Substitutions in a minibinder against a SnoaL-like protein

The target was a SnoaL-like domain-containing protein from Sphingomonadales.

Target sequence: MSDAIEQIRLLKARYFRFMDGKDWAGLRTLFTDDVILDVRGGLAPSKIDDSYAEPPVRGADEAVAFLRGALDATVSIHQGYMPEITIIDDENASGIWAMADIIRAPEGAPFREMRGHGHYHETYRRIGGDWRIATLRLTRLAVDIS

Starting binder sequence: SSKRRLTPEERERLAEEAVEKVMKRLKERGVKFDEKITRRQIRRIALYFLLFMKGGNLDVEAYAELLAEGMIKIIRD

Predicted complex (target, then binder):
């Protein structure tokens, strides 16, 4: 059980490294097949008033395609801190991570740099002895664009 | 100049504009793609960034070109 917390820390570390290193095949391996990726959040959890409500991304292939589409041409830096990891049982866990990101956009983008701070709200599932991200919701505390 | 965040209505309009411009570019490049899936992905990407953007500096034409090139790479991979 204590080993599970360390494995989940490694899982999230690989998530950041693969995503920012543009290793999309590696990133795919970190998701459950049925992952739910919800990065629609604006300010504070559950406070986004958004009548345009787009459903969250469902499925690992679609999640990777979305992240690749958004980030492949950018220099991105995503980091997580101070996780609150809860082991629910042998196959299920959850985590809340403080996070920060920097996205430096290429020529043609409508911004040069986006800096954000917030939290990842995640669940994890153990499959075949390996922990994977089952749900990921990003909420924002602050975002600066220049 | 424009230091206020976009309204939800402005974000929807700009996202739809970006989607249409990307789809046009993909068709012009002759790539084969699933239109429904591709529209959904482009819309998600656009809205993700538009949520936090401020008005006045949005060159949707240039952004659509960037997104189209990215999508072509994904489709051909």
């Amino acid at each position: 059980m204590s080993d599970a917390i360390e494995q989940i820390r490694l899982l999230k570390a690989r998530y950041f490294r693969f995503m920012d290193g543009k290793d999309w095949a590696g990133l795919r391996t970190l998701f459950t097949d049925d992952v739910i990726l919800d990065v629609r959040g604006g300010l504070a959890p559950s406070k986004i008033d958004d009548s345009y409500a787009e459903p969250p991304v469902r499925g690992a292939d679609e999640a990777v395609a979305f992240l690749r589409g958004a980030l492949d041409a950018t220099v991105s830096i995503h980091q997580g801190y101070m996780p609150e990891i809860t082991i629910i049982d042998d196959e299920n866990a959850s985590g809340i991570w403080a996070m920060a990101d920097i996205i430096r956009a290429p020529e043609g983008a409508p911004f040069r740099e986006m800096r954000g701070h917030g939290h990842y709200h995640e669940t994890y599932r153990r499959i075949g002895g390996d922990w994977r991200i089952a749900t990921l919701r990003l909420t924002r505390l602050a975002v600066d664009i220049s | 100049s424009s230091k206020r965040r976009l309204t939800p209505e402005e974000r929807e309009r700009l996202a739809e504009e970006a989607v249409e411009k990307v789809m046009k570019r993909l068709k012009e490049r002759g790539v084969k793609f699933d239109e429904k899936i591709t529209r959904r992905q482009i819309r998600r990407i656009a809205l993700y960034f538009l949520l936090f953007m401020k008005g006045g500096n949005l060159d949707v034409e240039a952004y659509a070109e960037l997104l189209a090139e990215g999508m072509i790479k994904i489709i051909r991979d």

All structures and binding outcomes here are computational predictions, and none was measured in an experiment.

The first mutant was Y63S + I74W, both in the binder's third helix. Y63 had rested on target A109 and P110 and made a backbone hydrogen bond with G108, while I74 had touched target R68. The pair was far inferior to the starting design by the score, and no reliable complex was predicted. Removing one ring or crowding in another could each have been responsible.

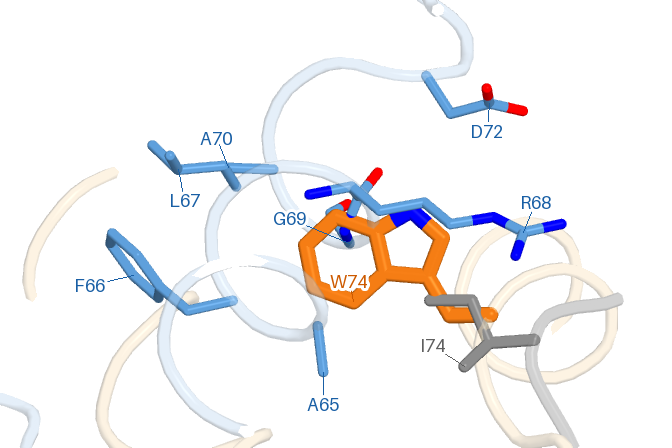
I74W overlaid on the starting pose near target A65, R68 and D72, with the old side chain gray, the new one orange and target residues blue. Only one of the repeated predictions is pictured each time, with dashes for its possible hydrogen bonds; a bond that most other predictions lack is treated as absent in the text.

The next mutant combined E35P in the second helix with A62K in the third. E35 had made no lasting target contact, and A62 had touched target G108. This mutant proved superior by the score and became the running best. P35 also made no steady contact, but K62 kept G108 and formed a salt bridge with target E107. Charge pairing was a plausible benefit, although the proline may have contributed by stiffening the backbone.

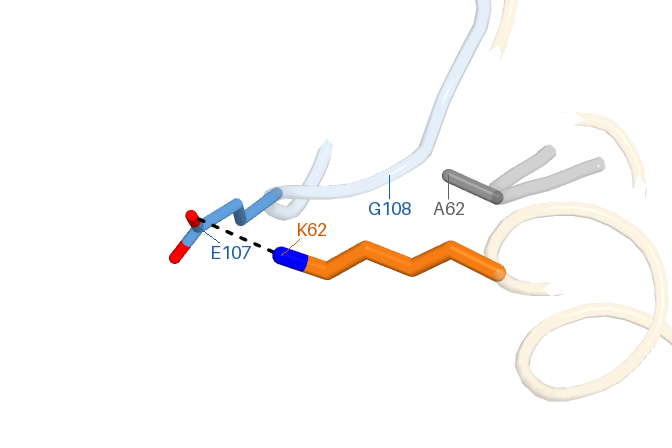
A62K beside target E107 and G108.

R11P altered a first-helix arginine that had only grazed target S51. By the score it was inferior to the running best. P11 had no stable partner, and binder R5 lost a hydrogen bond to the backbone of target V143. Proline cannot donate a backbone hydrogen bond, so it may have distorted the helix.

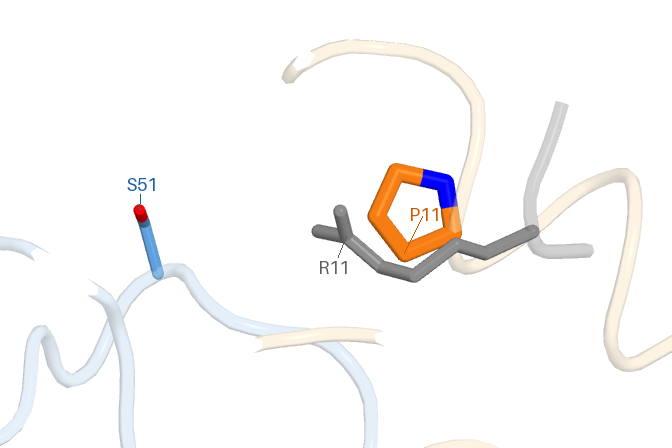
R11P near target S51.

I45S replaced an isoleucine in the second helix that had lain against target F66, G69 and A70. The result was far inferior by the score. Serine retained just a faint contact with F66, suggesting that this patch needed a larger, nonpolar side chain to cover it.

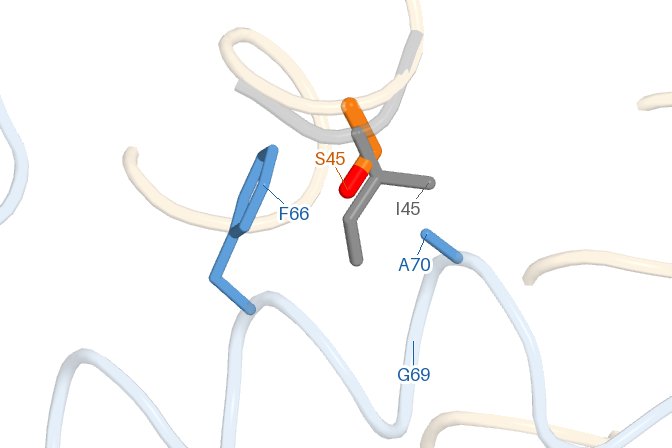
I45S facing target F66, G69 and A70.

In R44Q + L58I, the second-helix arginine had touched target V57 and F66 and formed a salt bridge with E62, and the loop leucine had touched target P110. The score placed this mutant below the running best, as inferior. Q44 kept only F66, and I58 scarcely reached P110. The cost may have come from leaving E62 without this partner, from the altered loop packing, or from both.

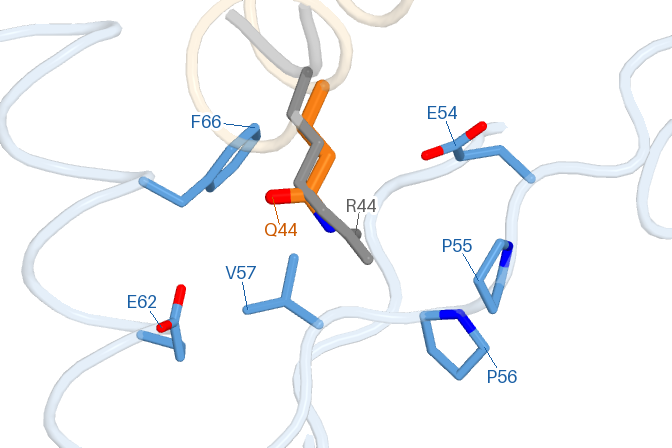
R44Q among target V57, E62 and F66.

F52V changed a second-helix phenylalanine that had nestled among target F111, M114, V143 and I145. It was inferior by the score, and by a wide margin. Valine touched only target L43 and I145. Although still hydrophobic, it was probably too short to fill the space the ring had occupied.

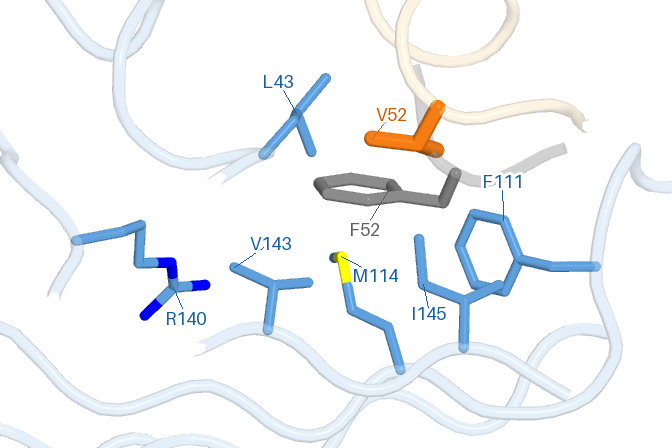
F52V among target L43, F111, M114, V143 and I145.

L50I + F52V paired that same substitution with one at a nearby leucine, which had leaned on target P110. This mutant was also far inferior by the score, and it yielded no dependable binding pose. Since F52V alone had been so costly, little could be learned about isoleucine at position 50.

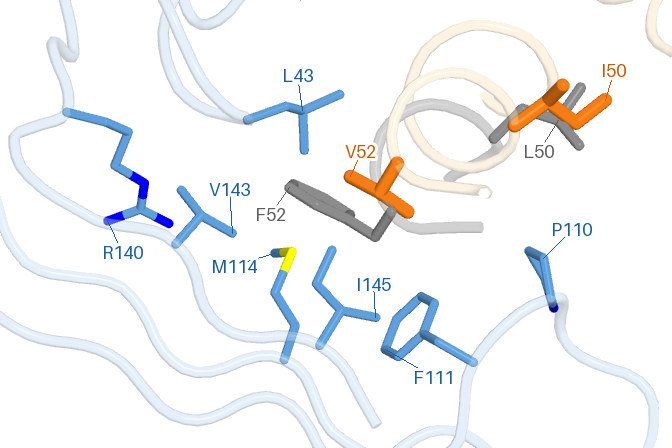
L50I + F52V with target P110, F111, M114 and I145.

K54L + L58F changed the loop between the second and third helices, where K54 had touched target I145 and L58 had touched target P110. By the score, the mutant was markedly inferior. F58 stayed on P110, but L54 had no consistent contact. Lysine's long chain may have reached I145 where leucine could not, or the added bulk at 58 may have reshaped the loop.

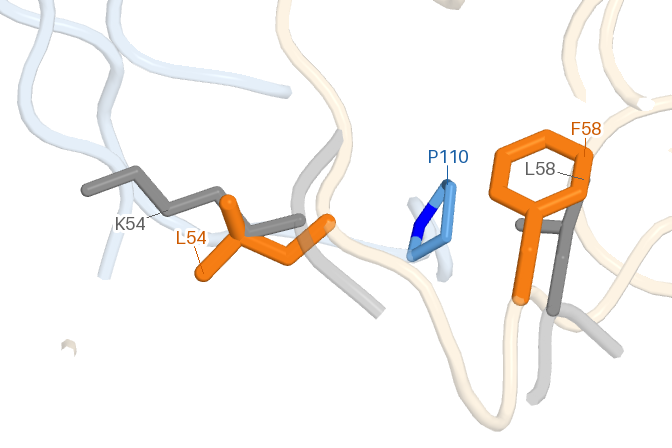
K54L + L58F near target P110, with the earlier binder overlaid on the new pose.

F49W + K62A came next. F49, in the second helix, had contacted target A70, T74, A109, P110 and F111, while K62 had touched target G108 and paired with E107. The combination was far inferior by the score, with no trustworthy pose to inspect. Tryptophan may have been too large for the site, but the simultaneous loss of the lysine left the cause open.

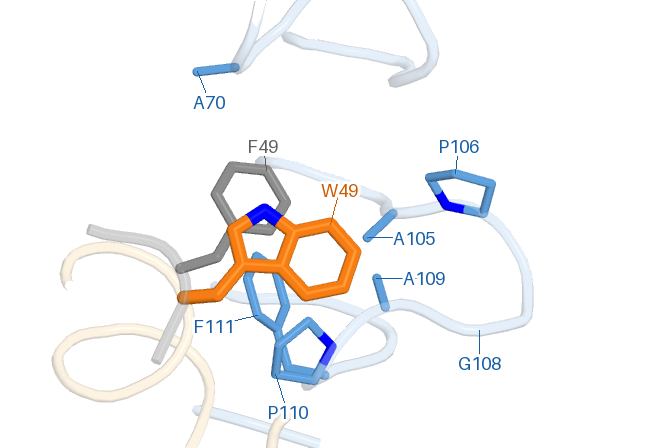
F49W overlaid on the earlier pose beside target A70, A109, P110 and F111.

Q41R replaced a second-helix glutamine that had merely brushed target A65. The score ranked it superior, and it joined E35P and A62K in the running best. R41 settled against A65 and formed a salt bridge with target E62, while binder R44 gave up its own bridge to that glutamate. Position 41 was apparently the better place from which to offer a positive charge.

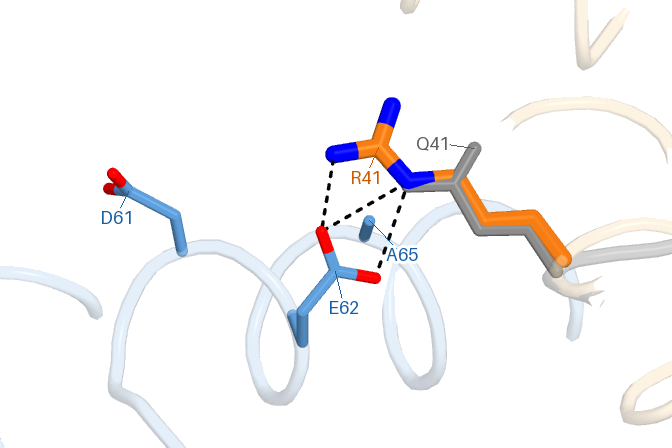
Q41R beside target D61, E62 and A65.

L66H changed a third-helix leucine that had lain across target P106, G108 and A109. This mutant emerged far inferior by the score. Histidine kept P106 and A109, but binder F49 and L50 both lost contact with target P110. The rigid, polar ring may have fitted this target loop awkwardly and disturbed the neighboring packing.

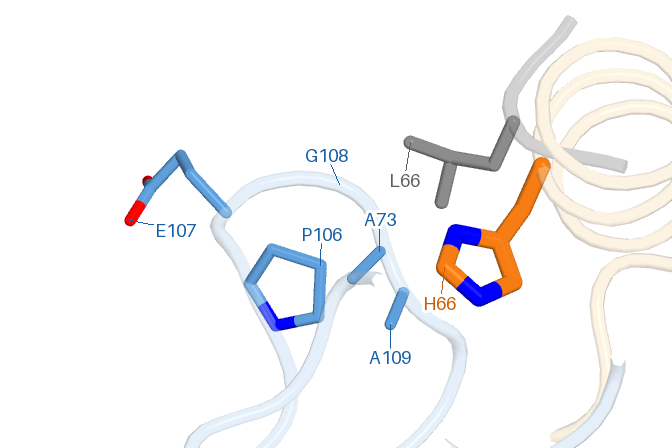
L66H against target P106, G108 and A109.

R44Q + Y48W altered successive turns of the second helix. R44 had touched target V57 and F66 and donated a hydrogen bond to the P55 backbone, and Y48 had touched target V39 and F66. The mutant was greatly inferior by the score. Q44 kept only F66, W48 met target F66, A70 and I103, and the binder shifted, losing contacts with target Y52, G108 and A109. The larger ring might have forced this movement, though it was not tried alone.

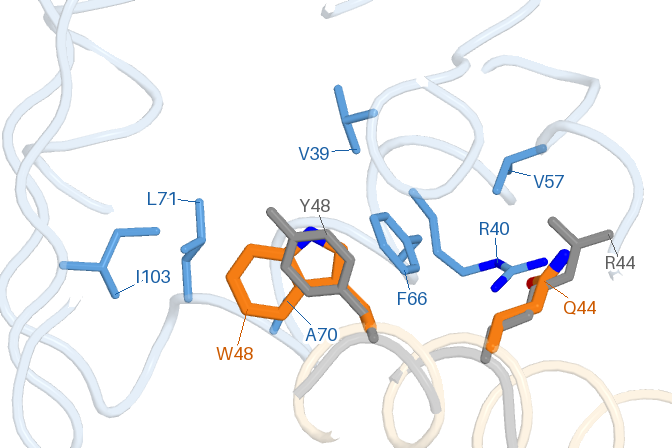
R44Q + Y48W among target V39, V57, F66, A70 and I103.

R44A then shortened the same arginine, with its contacts to target P55, V57 and F66. By the score, the mutant was about level with the running best and was not carried forward. Alanine touched only F66, so the other contacts seemed dispensable once binder R41 was pairing with target E62. This also pointed toward Y48W as the main liability in the preceding mutant, without proving it.

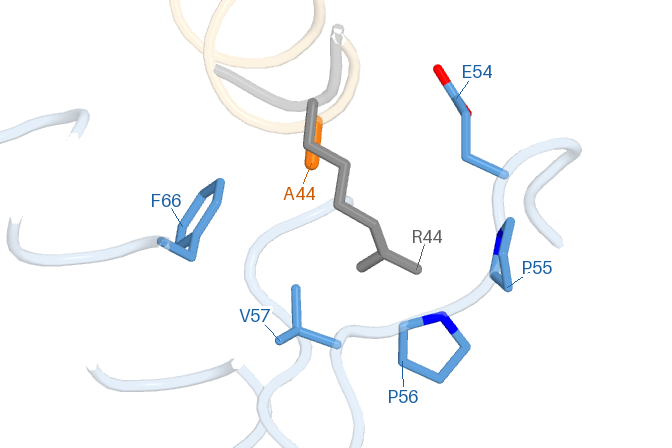
R44A near target P55, V57 and F66.

P8K + F49Q combined substitutions in the first and second helices. P8 had made slight contact with target D49, and F49 had rested on target A70, P110 and F111. The pair was superior by the score, and both substitutions entered the running best. K8 touched target S51, while Q49 kept P110 and F111 and added a hydrogen bond to the A70 backbone. An amide can satisfy a backbone group as a phenyl ring cannot, which may have helped, but the credit could not be divided between the two changes.

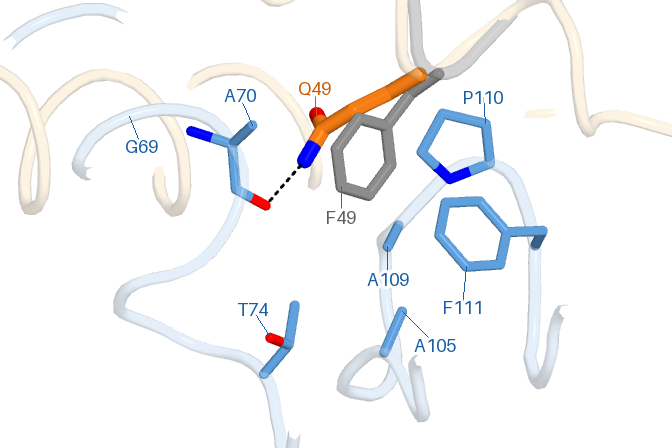
F49Q among target A70, P110 and F111.

Q49H + M53H replaced that glutamine, with its A70 hydrogen bond and its contacts to P110 and F111, along with a loop methionine that had touched target P110. The outcome was essentially unchanged by the score, so the running best stood. H49 preserved the glutamine's interactions, and H53 added a hydrogen bond to the P110 backbone. Histidine seemed a workable alternative at 49, while the extra bond brought no evident net gain.

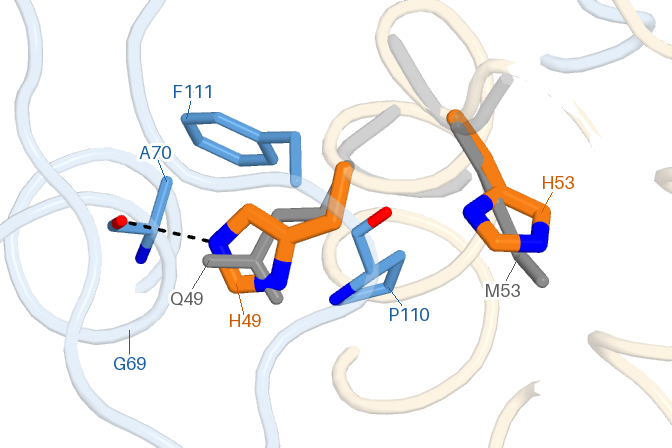
Q49H + M53H beside target A70, P110 and F111.

L66K returned to the leucine lying on target P106, G108 and A109. It was neither superior nor inferior by the score, and leucine was retained. Lysine only skimmed target E107, while binder K54 gained a hydrogen bond to the backbone of target I145. The leucine's packing therefore appeared replaceable. A flexible lysine can perhaps turn aside where histidine's ring could not.

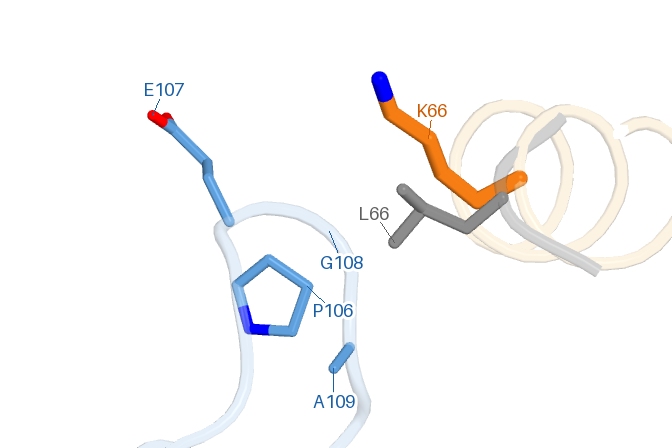
L66K along target P106, E107, G108 and A109.

Q49W + K62A again changed the glutamine bonded to target A70, together with the lysine touching target E107 and G108. The score showed it to be far inferior. W49 kept the hydrogen bond and spread onto target T74, P106 and A109, whereas A62 hardly reached G108. Broader contact at 49 thus did not ensure better predicted binding. Both mutants pairing W49 with A62 had fared badly, but neither distinguished crowding by the ring from loss of the lysine.

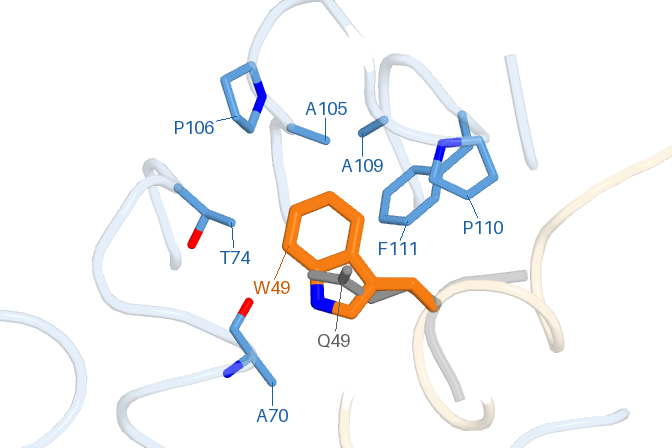
Q49W among target A70, T74, P106, P110 and F111.

Y48F removed the hydroxyl from the tyrosine that had touched target V39, Y52 and F66. It was comparable to the running best by the score and was not adopted. Phenylalanine kept all three partners and also met target A70, suggesting that the ring mattered more than the hydroxyl.

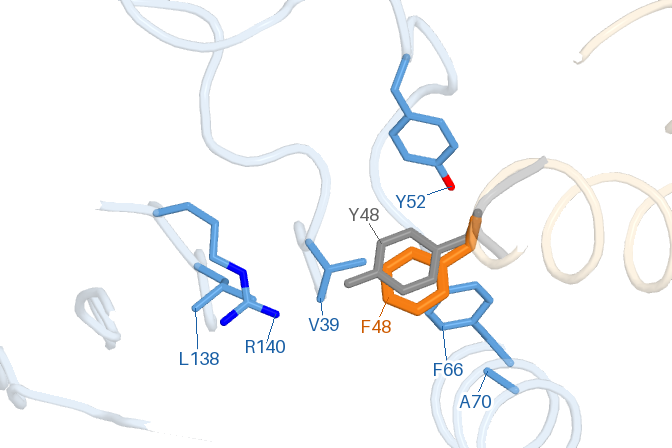
Y48F among target V39, Y52, F66 and A70.

The best design overall carried P8K + E35P + Q41R + F49Q + A62K. It was far superior to the starting design by the score, and its interface was predicted with confidence.

Final binder sequence: SSKRRLTKEERERLAEEAVEKVMKRLKERGVKFDPKITRRRIRRIALYQLLFMKGGNLDVEKYAELLAEGMIKIIRD

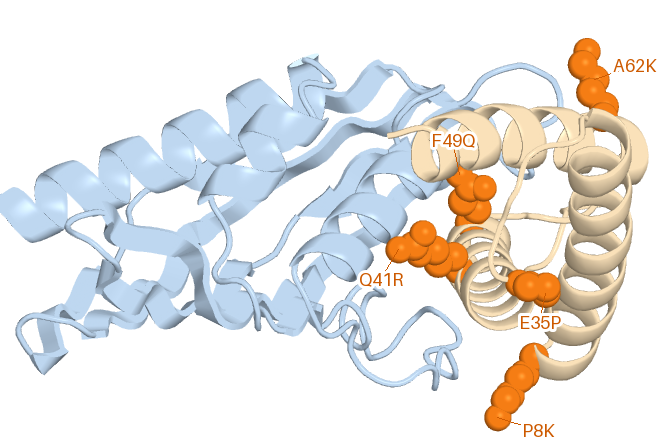
The final complex, with the target pale blue, the binder pale orange and side chains that differ from the start shown as orange spheres.

For this target, the predictions favored a hydrophobic face on the binder's second helix. They called for phenylalanine at 52 against target F111, M114, V143 and I145, isoleucine at 45 near target G69, and tyrosine or phenylalanine at 48 against target V39, Y52 and F66. Around that face, they favored arginine at 41 to pair with target E62. With less certainty, because these arrived alongside other substitutions, they supported lysine at 62 near target E107 and a hydrogen bond donor such as glutamine or histidine at 49 for the backbone of target A70. Position 44 tolerated alanine once R41 was present, and position 66 accepted leucine or lysine.

The predictions argued against shrinking the side chains at 45 and 52, placing proline at 11, or putting histidine at 66. Tryptophan at 48, 49 or 74, serine at 63, and the loop substitutions at 54 and 58 appeared only in inferior double mutants, so they warranted caution even though their individual effects remained unknown.